# Antibody recognition of a carboxymuconolactone decarboxylase-like protein

The target is a carboxymuconolactone decarboxylase-like domain-containing protein from Lactobacillales.

Target sequence: MEDRYSQGFNKMESQLGESGKSILASFPEKFEDIGKYILEFVFADLGGRNILEDKYREMITIVSLISQGDTANQLKLHISCALDAGLTENEVAETIIQCVPHVGFPKVLNAISIASFVFEQRNEDENE

Starting antibody Fv: VH: QVQLVQSGAEVKKPGASVKVSCKASGYTSTNYFMHWVRQAPGQGLEWIGYILIHGGLTYYNQKFKNRVTMTRDTSTSTAYMELSRLRSEDTAVYYCARLTPLLFREGSPQYIWGQGTTLTVSS VL: DIQMTQSPSSLSASVGDRVTITCKASQSLYSYFINWLNWYQQKPGKAPKLLIYAGSNLQSGVPSRFSGSGSGTDFTLTISPVQAEDFATYYCQQSNKDPYTFGAGTKLELK

The predicted pose of the binder on its target:
Amino acid sequence: MEDRYSQGFNKMESQLGESGKSILASFPEKFEDIGKYILEFVFADLGGRNILEDKYREMITIVSLISQGDTANQLKLHISCALDAGLTENEVAETIIQCVPHVGFPKVLNAISIASFVFEQRNEDENE
Amino acid sequence: QVQLVQSGAEVKKPGASVKVSCKASGYTSTNYFMHWVRQAPGQGLEWIGYILIHGGLTYYNQKFKNRVTMTRDTSTSTAYMELSRLRSEDTAVYYCARLTPLLFREGSPQYIWGQGTTLTVSS
Amino acid sequence: DIQMTQSPSSLSASVGDRVTITCKASQSLYSYFINWLNWYQQKPGKAPKLLIYAGSNLQSGVPSRFSGSGSGTDFTLTISPVQAEDFATYYCQQSNKDPYTFGAGTKLELK
Repeated sequence: MEDRYSQGFNKMESQLGESGKSILASFPEKFEDIGKYILEFVFADLGGRNILEDKYREMITIVSLISQGDTANQLKLHISCALDAGLTENEVAETIIQCVPHVGFPKVLNAISIASFVFEQRNEDENE
Repeated sequence: QVQLVQSGAEVKKPGASVKVSCKASGYTSTNYFMHWVRQAPGQGLEWIGYILIHGGLTYYNQKFKNRVTMTRDTSTSTAYMELSRLRSEDTAVYYCARLTPLLFREGSPQYIWGQGTTLTVSS
Repeated sequence: DIQMTQSPSSLSASVGDRVTITCKASQSLYSYFINWLNWYQQKPGKAPKLLIYAGSNLQSGVPSRFSGSGSGTDFTLTISPVQAEDFATYYCQQSNKDPYTFGAGTKLELK
């Protein structure tokens, strides 16, 4: 049985590929333990649970990031992850719409901007 | 200034093993990947695998199935690649390289290659 | 594994020419807003040198006569104008999925 670090790395690599490796390698020495916590706790401990499929875990992540606010870069990443995990663009859009009564229009408007960017980028690649 | 300095040329017989070293200077973090790439005479580049220096996690190209082992010594900032059960087809220049971009770190060199280590496998 | 098809295998040019080298991947190299495609130059007896990363970004210290373009599966390295020091072999390389794979190379020779 692999240790938590290796399990986390394999899960991260399967979901994020080179961008996950780049993020991990970018932490300066003072913050190296953040990389360890991400791999072991987020990807191995939580990501290794089998009750929810990855697409539903990403939906929860999107809602959480919208609710926190000031998370544009992470929201952009996780909308991309959600689509790769099997959510449709309509399901992502609906997830954002359903946030309105609970987080208010300003955070939802910011999220719409980010989601539209991700959809446009991915549709541009499909036409190739 | 970051540099990768590799061990010297090796001559081996078929069936033997070789261990090539790659010493990194200028690094303060262990969160980086050391890749190994080889090039047979007159041929293109072939990726062997990587080792994540922190924790020692490895990924090997399946072509080298059970013949390659990558290790590191963080106290000396040195990575190692060992290739066993050598064949004449393993004759090549072996490079260590940092090939993963650092998208969130400015000013750090992202793509650095060692000078290469020539391995000759012949009877 | 992602197959990288590089063409032409060799190319003759004069100093001052514009040359293009193409690289086609068997699967898209675009993920998470990045084209995971690099271009390298290699001279005999030397390690490869990075020219272009992420499809189109010029590496620090590389002359602006080198440029990369393309997205997804189809990428192009352009050298314009070719200089005497540019006669070398050029490789594309993908890092979107393990194992990393390289094109077979394009040898640029003096006409």

All structures and effects on binding are computed rather than measured, and reflect how a structure prediction model judges the interface.

## The CDR-H1 edge and the CDR-L1 aromatics

The first mutant carries H:T28Y (H: and L: mark the heavy and light chains, each numbered sequentially; target residues have no prefix). H:Thr28 only grazes Glu29 and Glu32. Predicted affinity is essentially unchanged, so the starting design remains the parent sequence, the best so far. The tyrosine finds no lasting partner, suggesting that extra bulk has little to engage here.

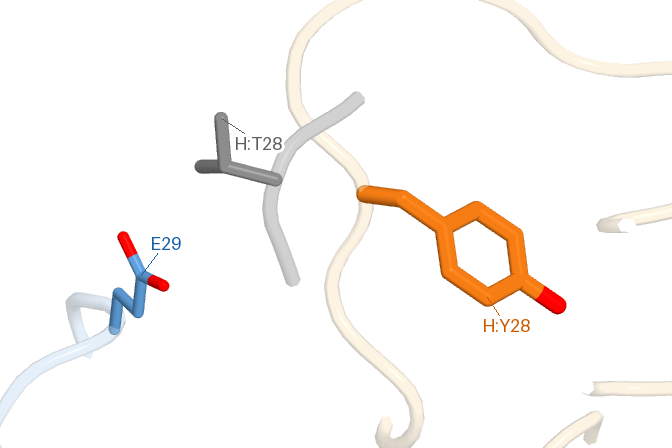
H:T28Y beside Glu29, with the old side chain in gray, the new one in orange and the target in blue. Only one of the repeated predictions is pictured each time, with dashes for its possible hydrogen bonds; the text counts only contacts that most of the models share.

L:W36M replaces a tryptophan that rests on Glu18 and Ser19. The mutant ranks lower and is set aside. Methionine makes no stable contact, probably because a flexible chain cannot cover this helix surface as the broad indole does.

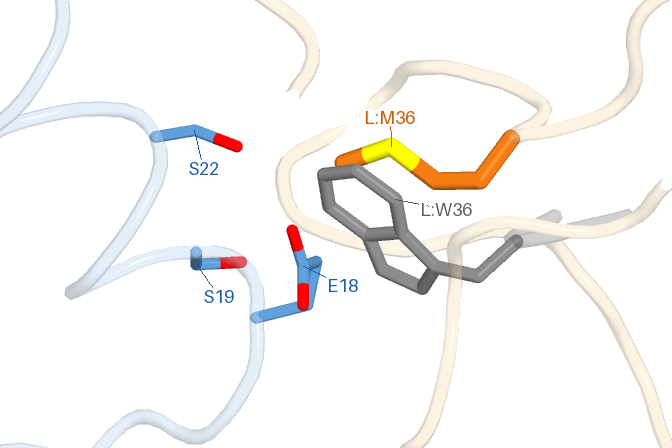
L:W36M with target residues Glu18, Ser19 and Ser22.

L:F33V shrinks a ring that lies against Lys76, Ser80, Phe117, Val118 and Gln121. Predicted affinity decreases. Valine reaches only Val118 and Gln121, and L:Tyr30 loses its hydrogen bond to Gln121. Spanning this patch seems to take a larger side chain.

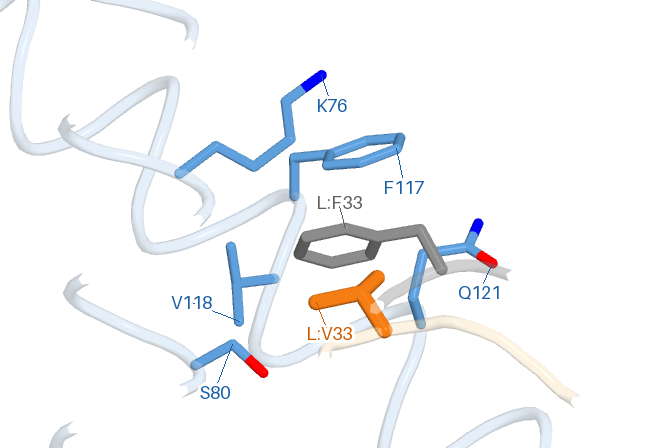
L:F33V among Lys76, Ser80, Phe117, Val118 and Gln121.

## Along the target's N-terminal helices

In CDR-H3, H:F104L alters a residue that touches Ile23 and Ser26 and hydrogen-bonds to Ser26 through its backbone. The swap is predicted to be tolerated but, like other neutral changes, is not carried forward. Leucine keeps those interactions and adds Phe27, so aromaticity appears dispensable.

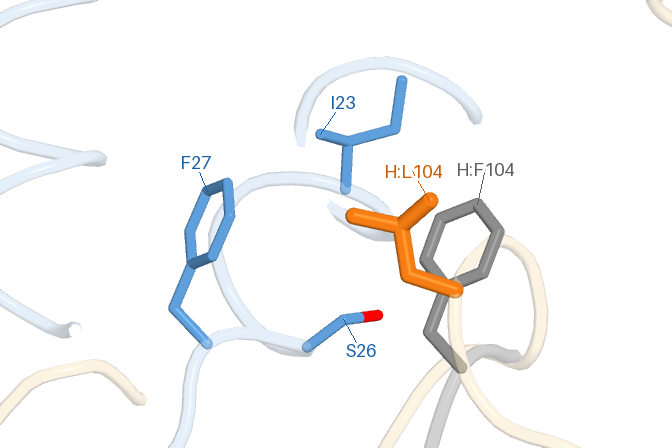
H:F104L with Ile23, Ser26 and Phe27.

H:L57G removes a CDR-H2 side chain that leans on Ser6 and Phe9. This mutant is expected to be a weaker binder. Glycine holds neither contact, and the lost nonpolar packing, perhaps with added loop flexibility, is the likely cost.

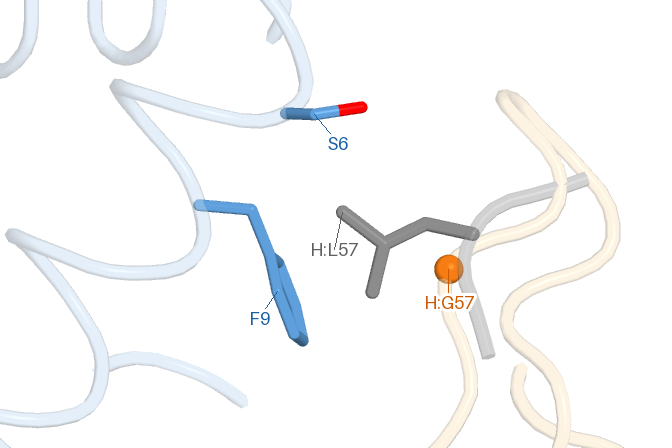
H:L57G opposite Ser6 and Phe9.

L:Y100D puts an acid in place of a CDR-L3 tyrosine that hydrogen-bonds to Glu18. It ranks about level with the parent sequence. Aspartate has no persistent contact with the target, which implies that the bond contributes little or that shifts elsewhere, including a new H:His54 bond to Tyr5, compensate.

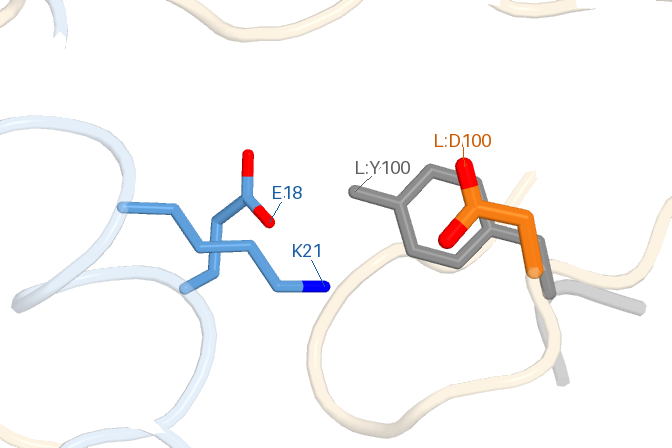
L:Y100D near Glu18 and Lys21.

H:L57V returns to the leucine on Ser6 and Phe9. Predicted affinity increases, and this mutant becomes the parent sequence. Valine retains both partners and also meets Tyr5. A compact, branched side chain may sit more snugly against the helix while supplying the packing that glycine lacks.

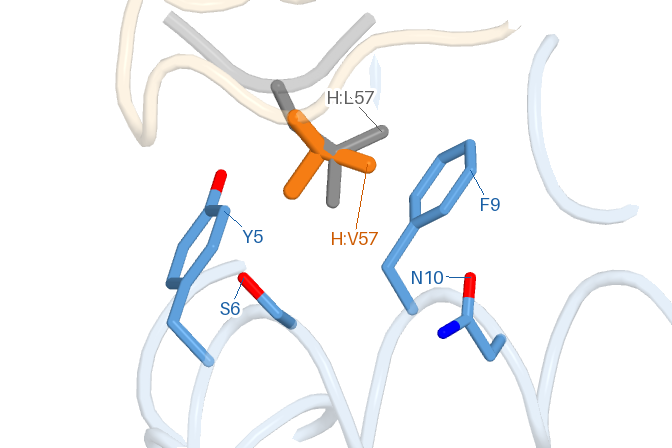
H:L57V with Tyr5, Ser6, Phe9 and Asn10.

Nearby, H:G55V adds a side chain where glycine just brushes Tyr5. The swap is predicted to weaken binding. Valine does settle against Tyr5, but H:Leu52 loses Leu24 and H:Thr100 loses Lys21. Glycine may permit a loop shape that valine strains, outweighing the local gain.

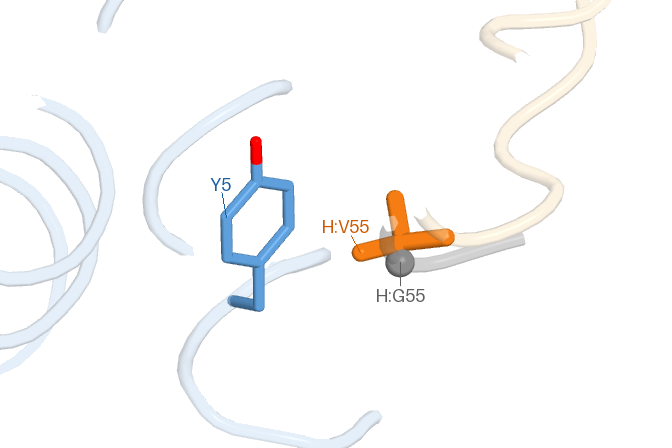
H:G55V next to Tyr5.

## The heavy chain at Phe9 and Lys21

H:Y50N exchanges a CDR-H2 ring, in contact with Phe9 and Lys21, for a small amide. Predicted affinity decreases sharply. Asparagine misses Phe9 and scarcely reaches Lys21. Tyrosine probably suits this site because it can lie against both an aromatic ring and the hydrocarbon stem of lysine.

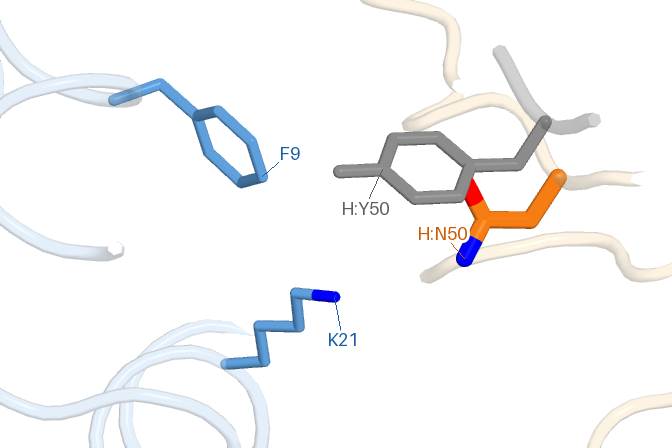
H:Y50N facing Phe9 and Lys21.

H:F33W enlarges the CDR-H1 ring that shares Phe9 and Lys21. The mutant ranks lower. Tryptophan keeps both and adds Leu24, but H:Leu52 loses that same residue, and hydrogen bonds from H:Leu103 to Ser22 and from L:Tyr32 to Gln15 disappear. The bigger ring may push the surrounding interface out of register.

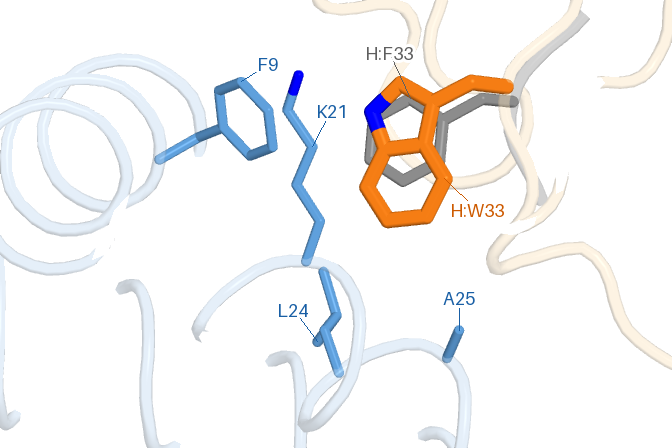
H:F33W with Phe9, Lys21, Leu24 and Ala25.

## The flanks of CDR-H1 and CDR-H3

H:S29N changes a serine that hydrogen-bonds to Glu32. Predicted binding hardly moves. Asparagine rests against Glu29 instead, apparently a fair trade.

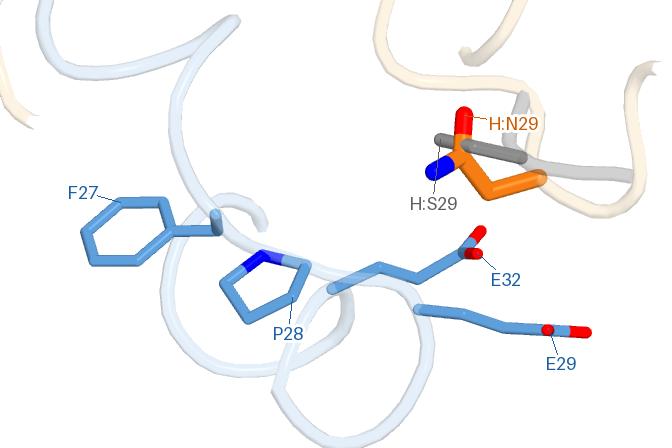
H:S29N alongside Phe27, Pro28, Glu29 and Glu32.

H:T100D introduces a negative charge where threonine touches Lys21. The swap is predicted to be tolerated, without benefit. Aspartate forms no salt bridge and only skims Ala25, showing that a nearby opposite charge does not guarantee pairing. Other contacts also lapse, so the contacts do not explain the unchanged rank.

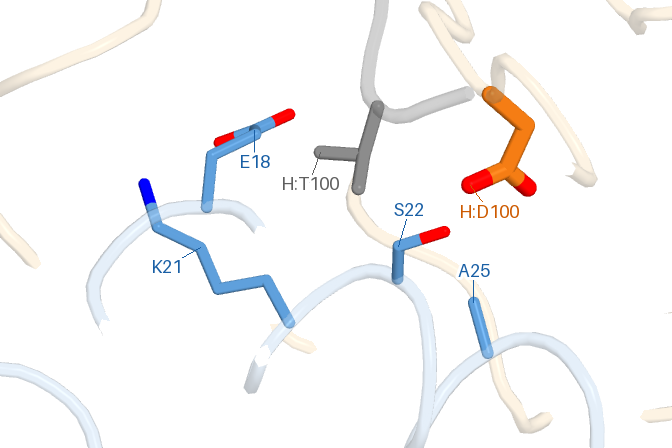
H:T100D with Glu18, Lys21, Ser22 and Ala25.

H:P101I replaces the adjacent proline, whose backbone hydrogen-bonds to Ser22. The swap is predicted to be advantageous and joins H:L57V in the parent sequence. Isoleucine makes the same bond and no new contact, while H:Arg105 now meets Pro28. The benefit may be indirect, with CDR-H3 settling better once the proline ring is gone.

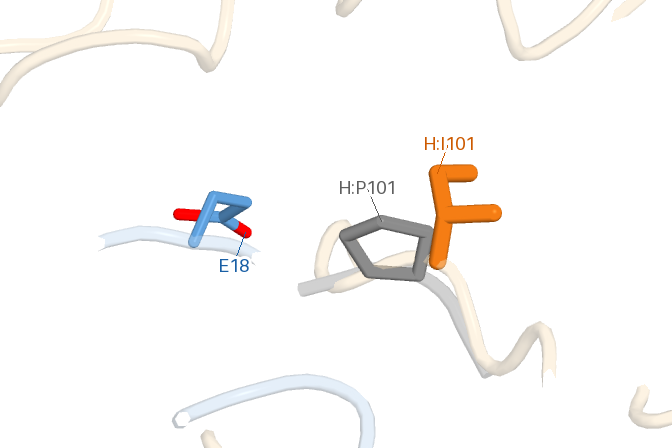
H:P101I shown with Glu18.

## Around Lys21 and the CDR-L1 contact patch

L:D98N neutralizes a CDR-L3 aspartate that forms a salt bridge with Lys21 but sits close to the like charges of Glu13 and Glu18. The mutant ranks about the same as the parent sequence. Asparagine gives up the bridge and hydrogen-bonds to Glu13, so lost attraction and relieved repulsion plausibly cancel.

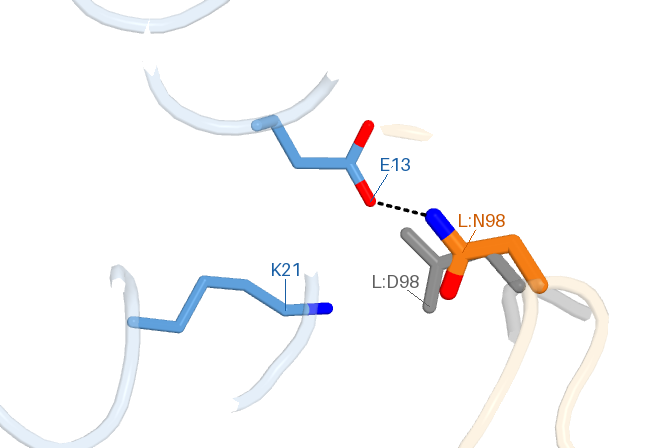
L:D98N with Glu13 and Lys21.

H:F33E substitutes an acid for the ring that now touches Phe9, Lys21 and Ala25. The result is expected to be a much weaker binder. Glutamate retains only Lys21, with no salt bridge, and probably pays to shed water in nonpolar surroundings. Together with the tryptophan mutant, this suggests a site selective for both size and hydrophobicity.

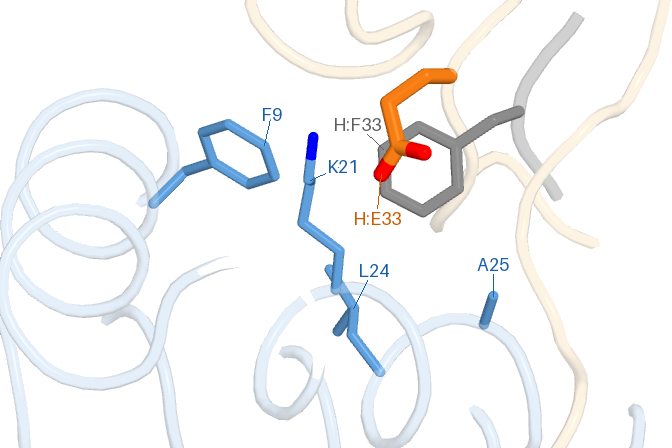
H:F33E among Phe9, Lys21, Leu24 and Ala25.

L:Y32L alters a tyrosine that nestles against Leu16, Ser19, Leu77, Ser80 and Cys81 and hydrogen-bonds to Asp84 and the Gln15 backbone. Predicted affinity stays about the same. Leucine keeps just Leu16, Ser19 and Leu77. That packing may be what matters most here, although the contacts alone do not explain why the losses cost so little.

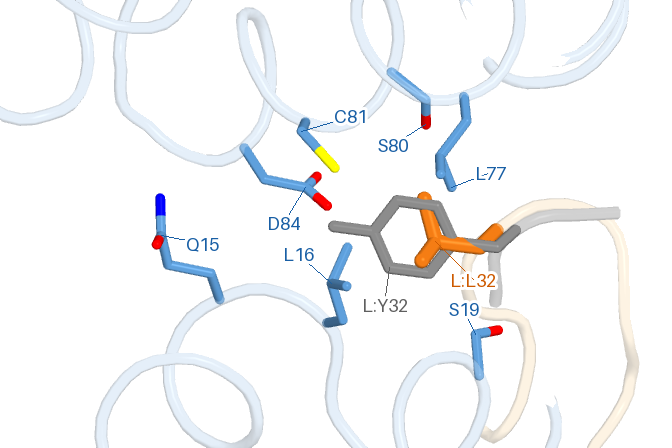
L:Y32L with Gln15, Leu16, Ser19, Leu77, Ser80, Cys81 and Asp84.

H:Y50D revisits the tyrosine lying on Phe9 and Lys21. The swap is predicted to be damaging. Aspartate forms a salt bridge with Lys21 but loses Phe9. The charge pair may explain why the drop is smaller than asparagine caused in the earlier parent sequence, yet it does not appear to replace the ring.

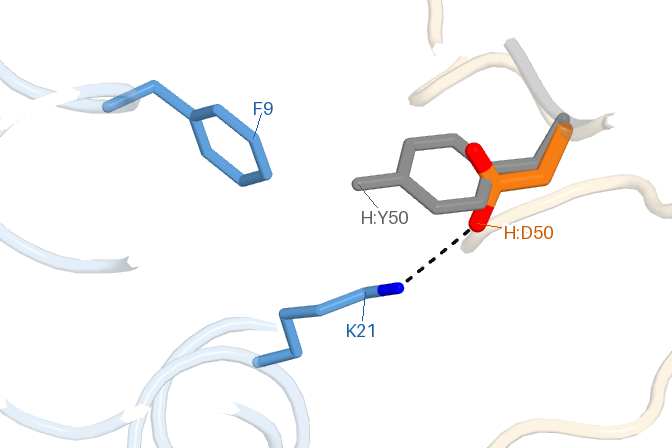
H:Y50D facing Phe9 and Lys21.

## The interface as a whole

The best design carries H:L57V and H:P101I. It ranks far higher than the start, and its interface is predicted with confidence.

Final sequence: VH: QVQLVQSGAEVKKPGASVKVSCKASGYTSTNYFMHWVRQAPGQGLEWIGYILIHGGVTYYNQKFKNRVTMTRDTSTSTAYMELSRLRSEDTAVYYCARLTILLFREGSPQYIWGQGTTLTVSS VL: DIQMTQSPSSLSASVGDRVTITCKASQSLYSYFINWLNWYQQKPGKAPKLLIYAGSNLQSGVPSRFSGSGSGTDFTLTISPVQAEDFATYYCQQSNKDPYTFGAGTKLELK

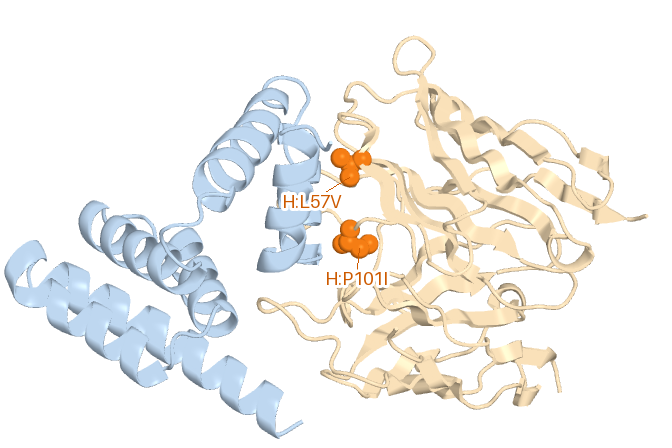
The final complex, with the target in pale blue, the binder in pale orange and the side chains from H:L57V and H:P101I as orange spheres.

The predictions favor aromatic packing on Phe9 and Lys21, supplied by H:Phe33 and H:Tyr50, where the largest losses occur. They also favor large rings in the light chain, with L:Trp36 over Glu18 and Ser19 and L:Phe33 spanning the patch from Lys76 to Gln121. Around these anchors, they prefer compact, nonpolar H:Val57, the small H:Gly55, and H:Ile101 over proline. Leucine serves about as well as H:Phe104 or L:Tyr32, and the side-chain polar interactions tested seem individually replaceable.

The swaps to avoid, by these predictions, are those that shrink the anchoring rings, trade H:Phe33 or H:Tyr50 for polar or acidic groups, add bulk at H:Phe33 or H:Gly55, or strip the side chain from H:Val57. Even beside Lys21, the modelled interface rewards well-fitted packing more than an added opposite charge.